The target is a glyoxalase/bleomycin resistance/dioxygenase family protein from Gammaproteobacteria.

Target sequence: MNKTHISLDVRNLDAALAFYRNFLQAEPAKVRPGYANFELDNPPLKLALNQANEGSVSHLGVQVADREAVFQSIERLQAAGLETLVETDTDCCHAVQDKVWIADPDGHRWEVFVVKGDAHNPEAEPCDCSCSA

Starting minibinder: MNFGKEGNEEDLREIAEDMLRILERNGITIEQARKMAENPEKYDDPLYSLAWLLFMILDYLARLES

Predicted starting complex, target first:
């Protein structure tokens, strides 16, 4: 099952947390100074909030089921005129991943990735979810 | 007390405008995005989830004006 990742910049993290907690009817999965996220199963969404000096979409992503799905996503996004940056066999968040970054002219970044297996040390602590390029 | 209301509205408007630009750059009109937002079985596609979040925000902003 794919899981969408949406990362937002917000000026007031506490206000944003209150808004999304109420709308999503969920508690945040992680709260840190200047950062919070929600992880939902239905819909399968990881929503991240970053405290910043403006409201914007920081980046987008999706975890897909296999490499073929990654390449199909690359083709669709490239047909839409987006530039891509491909990374393979990258260690991130305790997993080996293949991923592609797409940036549009306004600087929005998209991440499509597949998890190929567990990290080399499955007992290692998870990294911050800022481990994408 | 309207905690979070004023500080939230500016961000939400800017975020929504960003989302609209992203959708339009991908060839998706606002009418198409509305239909995408009504298809939760496709939310594993980031454009569908983005459309869903966009209309959640727009609905909230509309309630502030009514």
């Amino acid at each position: 099952m794919n899981k969408t990742h949406i990362s937002l910049d917000v000026r007031n993290l506490d206000a944003a947390l209150a808004f999304y907690r109420n709308f999503l009817q969920a508690e945040p999965a992680k709260v840190r100074p200047g950062y919070a996220n929600f992880e939902l199963d239905n819909p399968p969404l990881k929503l991240a909030l970053n405290q910043a000096n403006e409201g914007s979409v920081s980046h987008l992503g999706v975890q897909v089921a296999d490499r073929e799905a990654v390449f199909q996503s690359i083709e669709r996004l490239q047909a839409a005129g987006l530039e891509t940056l491909v990374e393979t066999d990258t260690d991130c968040c305790h997993a080996v991943q293949d991923k592609v970054w797409i940036a549009d002219p306004d600087g929005h970044r998209w991440e499509v990735f597949v998890v190929k297996g567990d990290a080399h040390n499955p007992e290692a602590e998870p990294c911050d979810c800022s481990c994408s390029a | 007390m309207n905690f979070g209301k004023e500080g939230n509205e500016e961000d939400l408007r800017e975020i929504a405008e960003d989302m609209l630009r992203i959708l339009e750059r991908n060839g998706i009109t606002i009418e198409q995005a509305r239909k995408m937002a009504e298809n939760p079985e496709k939310y594993d596609d980031p454009l569908y989830s983005l459309a869903w979040l966009l209309f959640m925000i727009l609905d909230y902003l509309a309630r502030l004006e009514s």

All structures, and every judgment that binding rises, falls or holds, are computed rather than measured.

## Candidate 1

I15L with L47Q is predicted to diminish binding sharply, leaving no reliable pose. In the parent, Ile15 on helix 1 fits against target Leu8, Gly55 and Ser56, while the binder's Leu47 on helix 3 meets target Trp110. Moving a branch point or putting an amide against that ring could each spoil the packing.

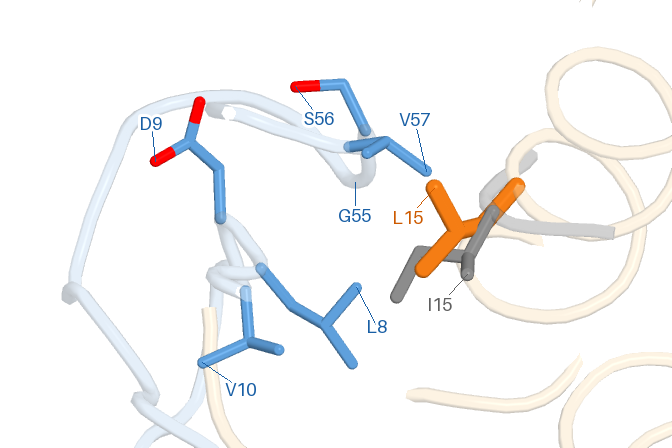
I15L overlaid on the parent's pose near target Leu8, Gly55 and Ser56, with the old side chain gray, the new orange and target residues blue. Only one of the repeated predictions is pictured each time, with dashes for its possible hydrogen bonds; the text follows the consensus of the predictions, so the two can differ.

## Candidate 2

With G7E, N26H and Y43Q, predicted affinity rises. On helix 1, Glu7 hydrogen-bonds to target Asn12, where glycine had no steady contact, and His26 only grazes the target, as asparagine did. In the binder's loop, Tyr43 touched target Pro43 and made a backbone hydrogen bond to Thr4; Gln43 instead touches target Pro44 and bonds to Asn42. The new polar contacts may outweigh the losses, which include binder Asp18's bond to target His108. All three edits enter the parent.

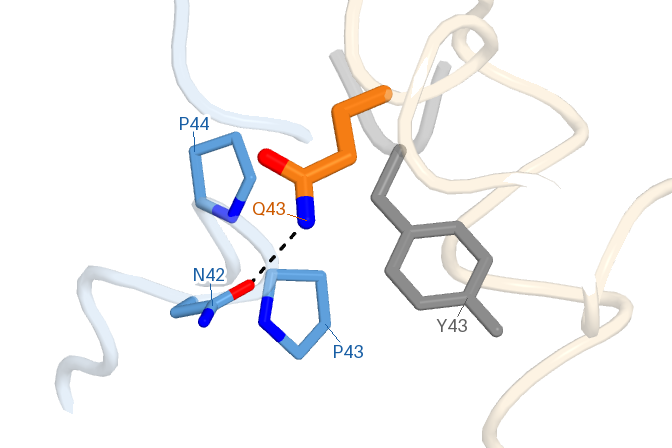
Y43Q beside target Asn42, Pro43 and Pro44.

## Candidate 3

M19S and Q43L make predicted affinity fall steeply, and the binder cannot be placed with confidence. Serine is probably too short to replace helix 1's Met19 against target Val57, and leucine cannot reproduce Gln43's side-chain bonding near target Asn42. Either could be responsible.

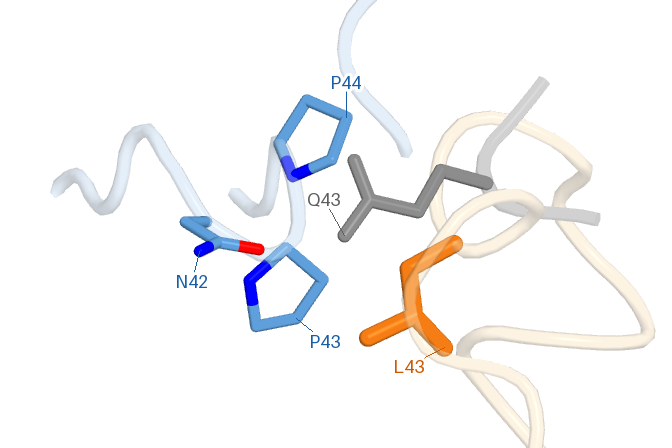
Q43L overlaid on the parent's pose beside target Asn42, Pro43 and Pro44.

## Candidate 4

K5G plus P46Y is predicted to diminish binding. Binder Lys5 only brushed target Ala15, though glycine may loosen helix 1. Pro46, at the start of helix 3, sat against target Val62 and Trp110; tyrosine keeps Trp110 but trades Val62 for Thr4 and Leu60. Contacts with target Phe19, Phe23 and Pro43 are lost elsewhere, suggesting a less snug fit overall.

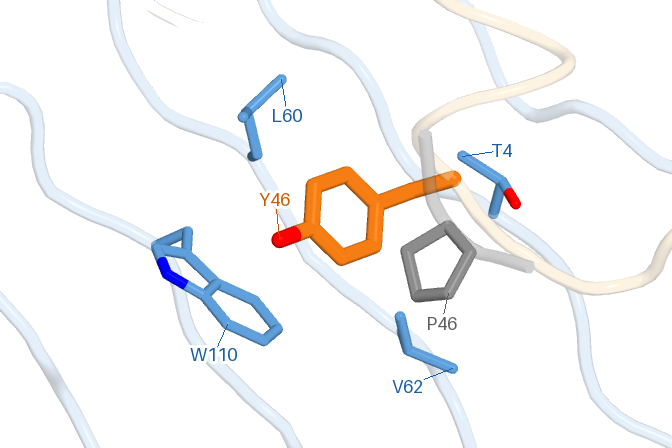
P46Y among target Thr4, Leu60, Val62 and Trp110.

## Candidate 5

D45E and L50H bring a large fall in predicted affinity, with no dependable pose. The binder's loop residue Asp45 hardly reaches target Thr4, whereas Leu50 on helix 3 rests on target Ile6. A polar imidazole against that aliphatic side chain seems the likelier problem.

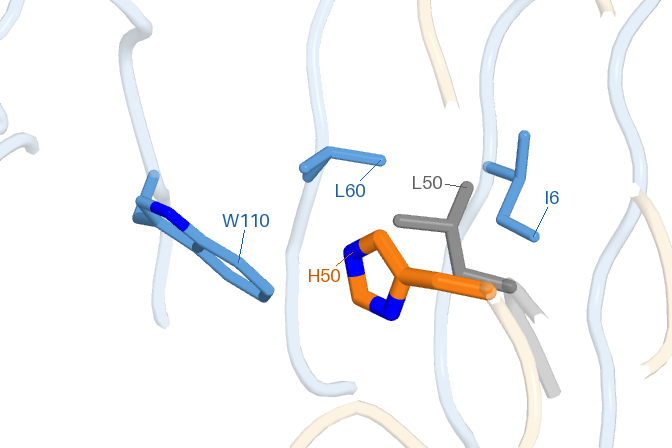
L50H overlaid on the parent's pose near target Ile6, Leu60 and Trp110.

## Candidate 6

E14R with I57M leaves predicted affinity about level. On helix 1, Glu14's salt bridge to target Arg11 gives way to one between Arg14 and target Glu54, with two positive charges now close together. On helix 3, Met57 keeps isoleucine's contact with target Phe23 and adds Tyr20. Gains and costs may cancel, and neither edit is kept.

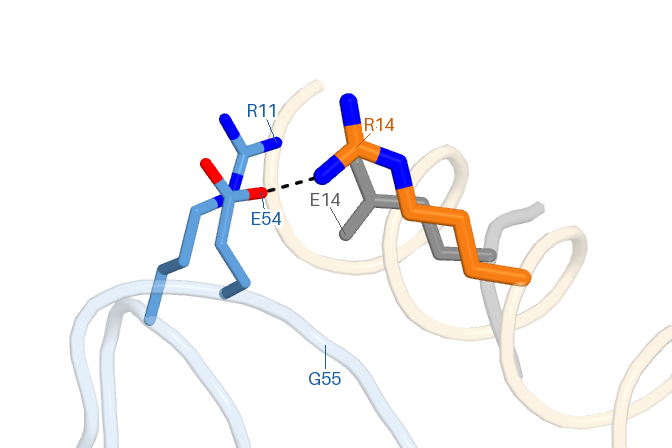
E14R with target Arg11, Glu54 and Gly55.

## Candidate 7

P46F and L53W are predicted to diminish binding greatly, and no convincing complex emerges. Both enlarge helix 3 residues that already touch the target: Pro46 at target Val62 and Trp110, and Leu53 at target Leu47. These hydrophobic sites may simply lack room for large rings.

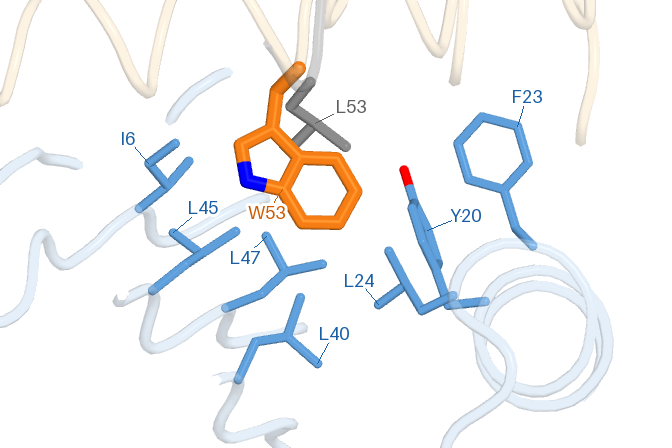
L53W overlaid on the parent's pose among target Ile6, Phe23, Leu45 and Leu47.

## Candidate 8

N8V and D45N are predicted to boost binding. Binder Asn8 touched target Phe19; Val8 reaches both Ala15 and Phe19, giving helix 1 a nonpolar partner for that nonpolar patch. Loop residue 45 stays marginal as asparagine, although nearby binder Pro40, Gln43 and Pro46 gain contacts with target Pro43, Asn2 and Thr4, respectively. Either edit could contribute, and both pass into the parent.

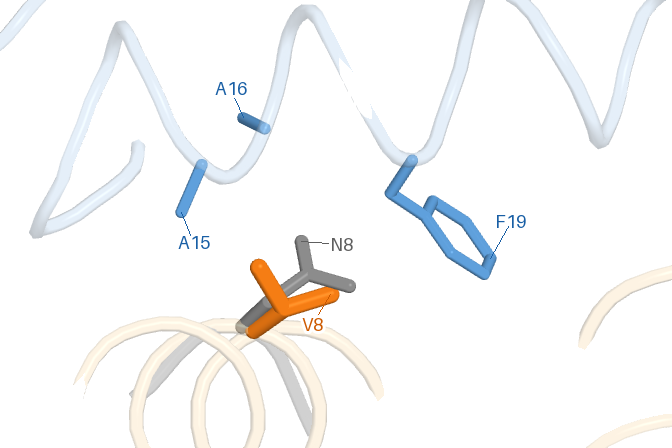
N8V beside target Ala15, Ala16 and Phe19.

## Candidate 9

After D18E, S49T and I57M, predicted affinity falls sharply and the pose is uncertain. Binder Asp18 on helix 1 hydrogen-bonds to the backbone of target Val57, and Ser49 on helix 3 to target Thr4. Extra length or an added methyl could upset these bonds. I57M, by target Phe23, is less suspect, having been tolerated in candidate 6.

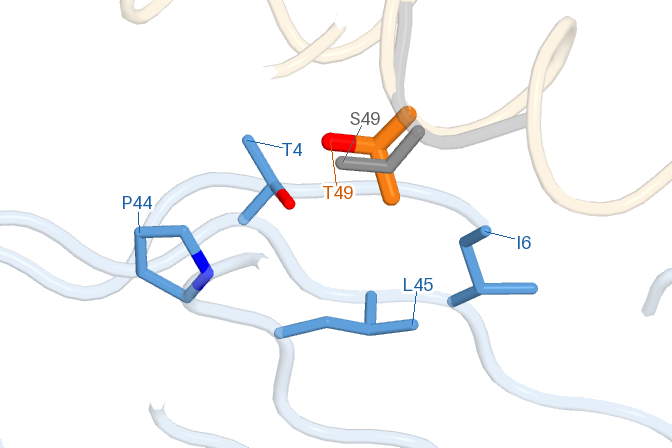
S49T overlaid on the parent's pose near target Thr4, Ile6, Pro44 and Leu45.

## Candidate 10

Predicted affinity falls with D11E and P46V. On helix 1, Glu11 preserves aspartate's salt bridge to target Arg11 but loses its bond to the Gly55 backbone, and binder Glu7 and Glu14 lose hydrogen bonds too. Val46 gives up proline's contacts with target Gly61 and Val62. Both edits conserve general chemistry, so exact shape probably matters at one site or both.

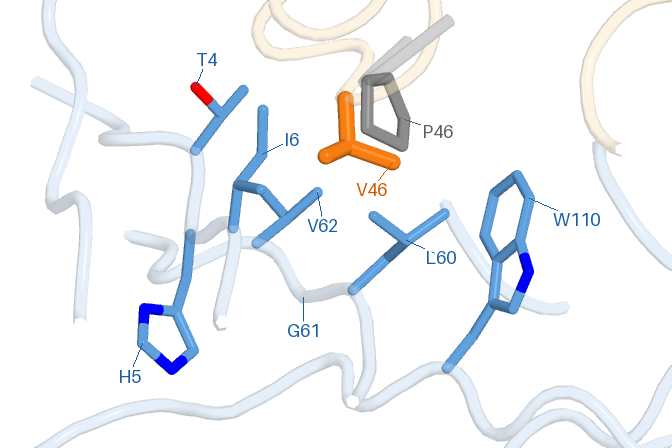
P46V among target Thr4, Leu60, Gly61, Val62 and Trp110.

## Candidate 11

Together, L12Y and I22D are predicted to diminish binding severely, with no trustworthy placement. These helix 1 positions make hydrophobic contacts, Leu12 with target Phe19 and Ile22 with target Val57. Tyrosine may crowd the first, while aspartate would press a charge against the second.

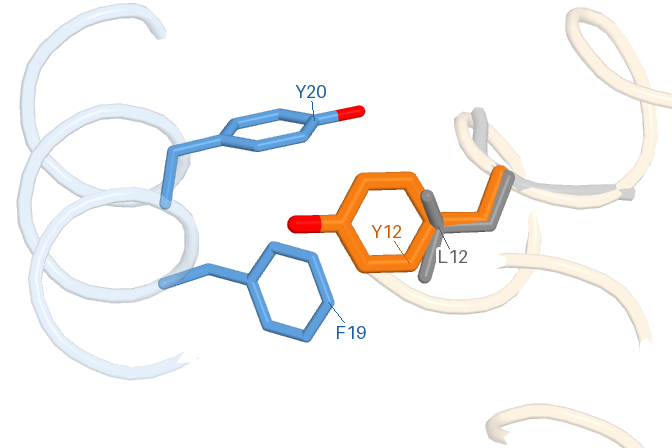
L12Y overlaid on the parent's pose beside target Phe19 and Tyr20.

## Candidate 12

D18E, I57M and L64A send predicted affinity far below the parent's, and the pose is unresolved. Binder Leu64 has no steady target contact, and methionine has been tolerated against target Phe23. Suspicion again falls on lengthening Asp18, which could misalign its bond to the target's Val57 backbone, though the edit is not isolated.

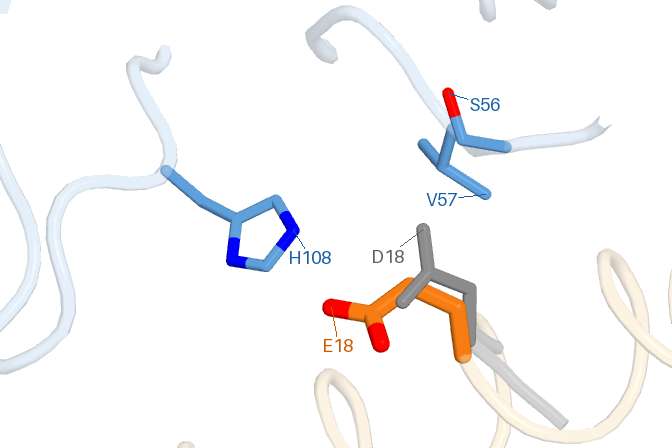
D18E overlaid on the parent's pose near target Ser56, Val57 and His108.

## Candidate 13

With E10R and M56L, predicted binding is essentially unchanged. Residue 10 on helix 1 still lies against target Arg11 despite now sharing its charge, perhaps because solvent screens the repulsion. On helix 3, Leu56 takes over methionine's hydrophobic contact with target Phe23. The parent stays as it is.

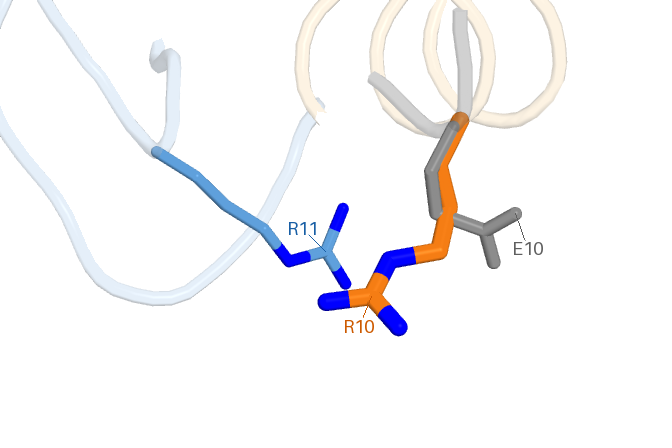
E10R next to target Arg11.

## Candidate 14

D11E paired with Q43R is predicted to diminish binding drastically, leaving no credible pose. Binder Asp11 bonds to the backbone of target Arg11 and Gly55, and Gln43 lies against target Asn2 and Pro44. The fall exceeds that of candidate 10, which also carried D11E, so a long, charged residue in the loop may add its own penalty.

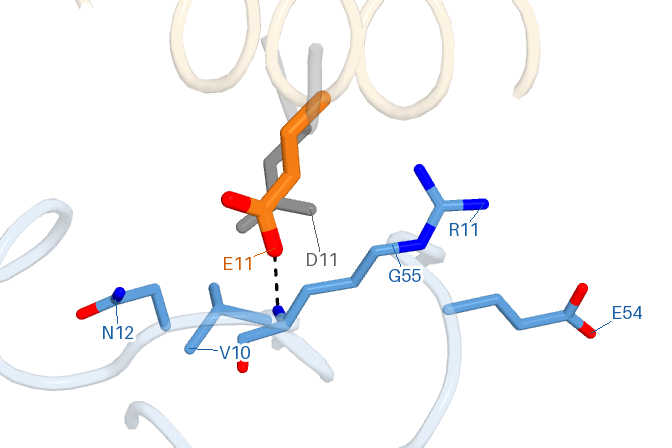
D11E with target Val10, Arg11 and Gly55.

## Candidate 15

Predicted affinity plunges with V8W, I22T and P46H, and the binder finds no clear placement. Tryptophan may overfill Val8's site at target Ala15 and Phe19, threonine offers target Val57 less nonpolar surface than Ile22, and histidine may fit poorly where Pro46 nestles by target Val62 and Trp110. Their effects cannot be separated.

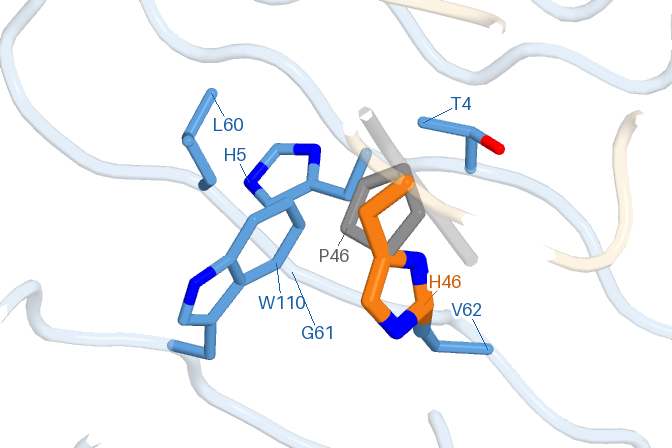
P46H among target Thr4, Leu60, Val62 and Trp110.

## Candidate 16

M1N and I57M hold predicted affinity roughly steady. The binder's first residue makes no lasting contact in either form. Met57 again adds target Tyr20 to Phe23, but binder Ser49 loses its bond to target Thr4 and Pro46 loses some packing, possibly offsetting the gain. Neither edit is carried forward.

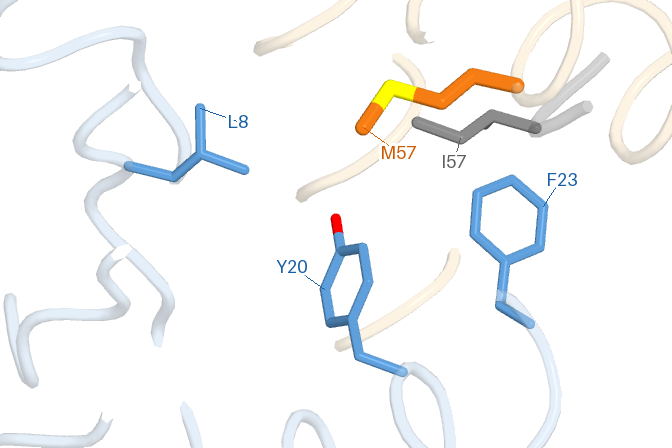
I57M near target Leu8, Tyr20 and Phe23.

## Candidate 17

G4N, D18S and K42E cause a steep fall in predicted affinity, without a reliable pose. Binder Gly4 on helix 1 and Lys42 in the loop only skim the target. The simplest reading is that serine cannot replace Asp18 at the backbone of target Val57, although the loop's charge reversal could also matter.

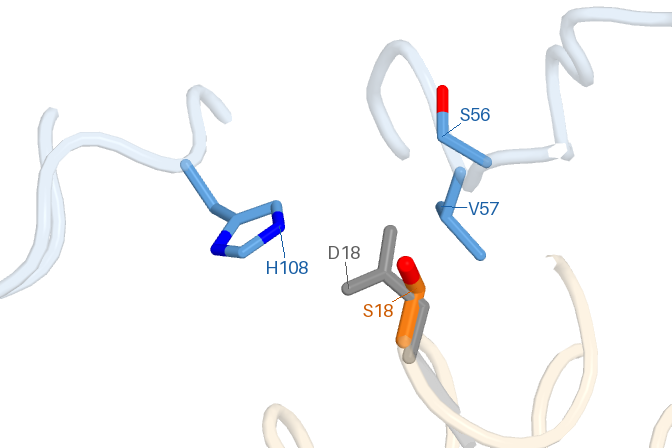
D18S overlaid on the parent's pose near target Ser56, Val57 and His108.

## What the target wants

The best design is candidate 8, carrying G7E, N8V, N26H, Y43Q and D45N. It is predicted to bind far better than the start, with a confidently modelled interface.

Final sequence: MNFGKEEVEEDLREIAEDMLRILERHGITIEQARKMAENPEKQDNPLYSLAWLLFMILDYLARLES

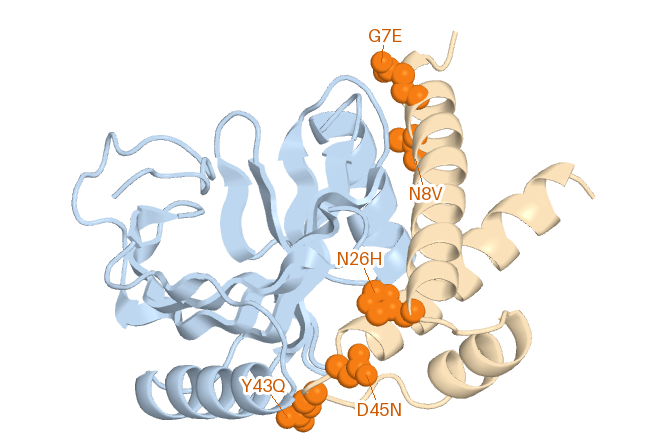
The final complex, with the target pale blue, the binder pale orange and side chains that differ from the start as orange spheres.

On helix 1, the predictions favor acids of suitable reach: Asp11 at target Arg11 and Gly55, Asp18 at the target's Val57 backbone, and Glu7 at target Asn12. Alongside them they favor aliphatic side chains, with Val8 and Leu12 against target Phe19, Ile15 against target Leu8, and Met19 and Ile22 against target Val57.

In the loop and helix 3, they favor a neutral, polar Gln43, a compact Pro46 by target Val62 and Trp110, a small Ser49 bonding to target Thr4, and leucines at binder positions 47, 50 and 53. Binder positions 56 and 57 accept the hydrophobic swaps tried beside target Phe23, and positions 10 and 14 tolerate arginine, without predicted gain.

Because edits always come in groups, these preferences are inferences. Taken together, the predictions argue against resizing the two aspartates, making the hydrophobic contacts polar, or forcing large rings into sites that are already filled.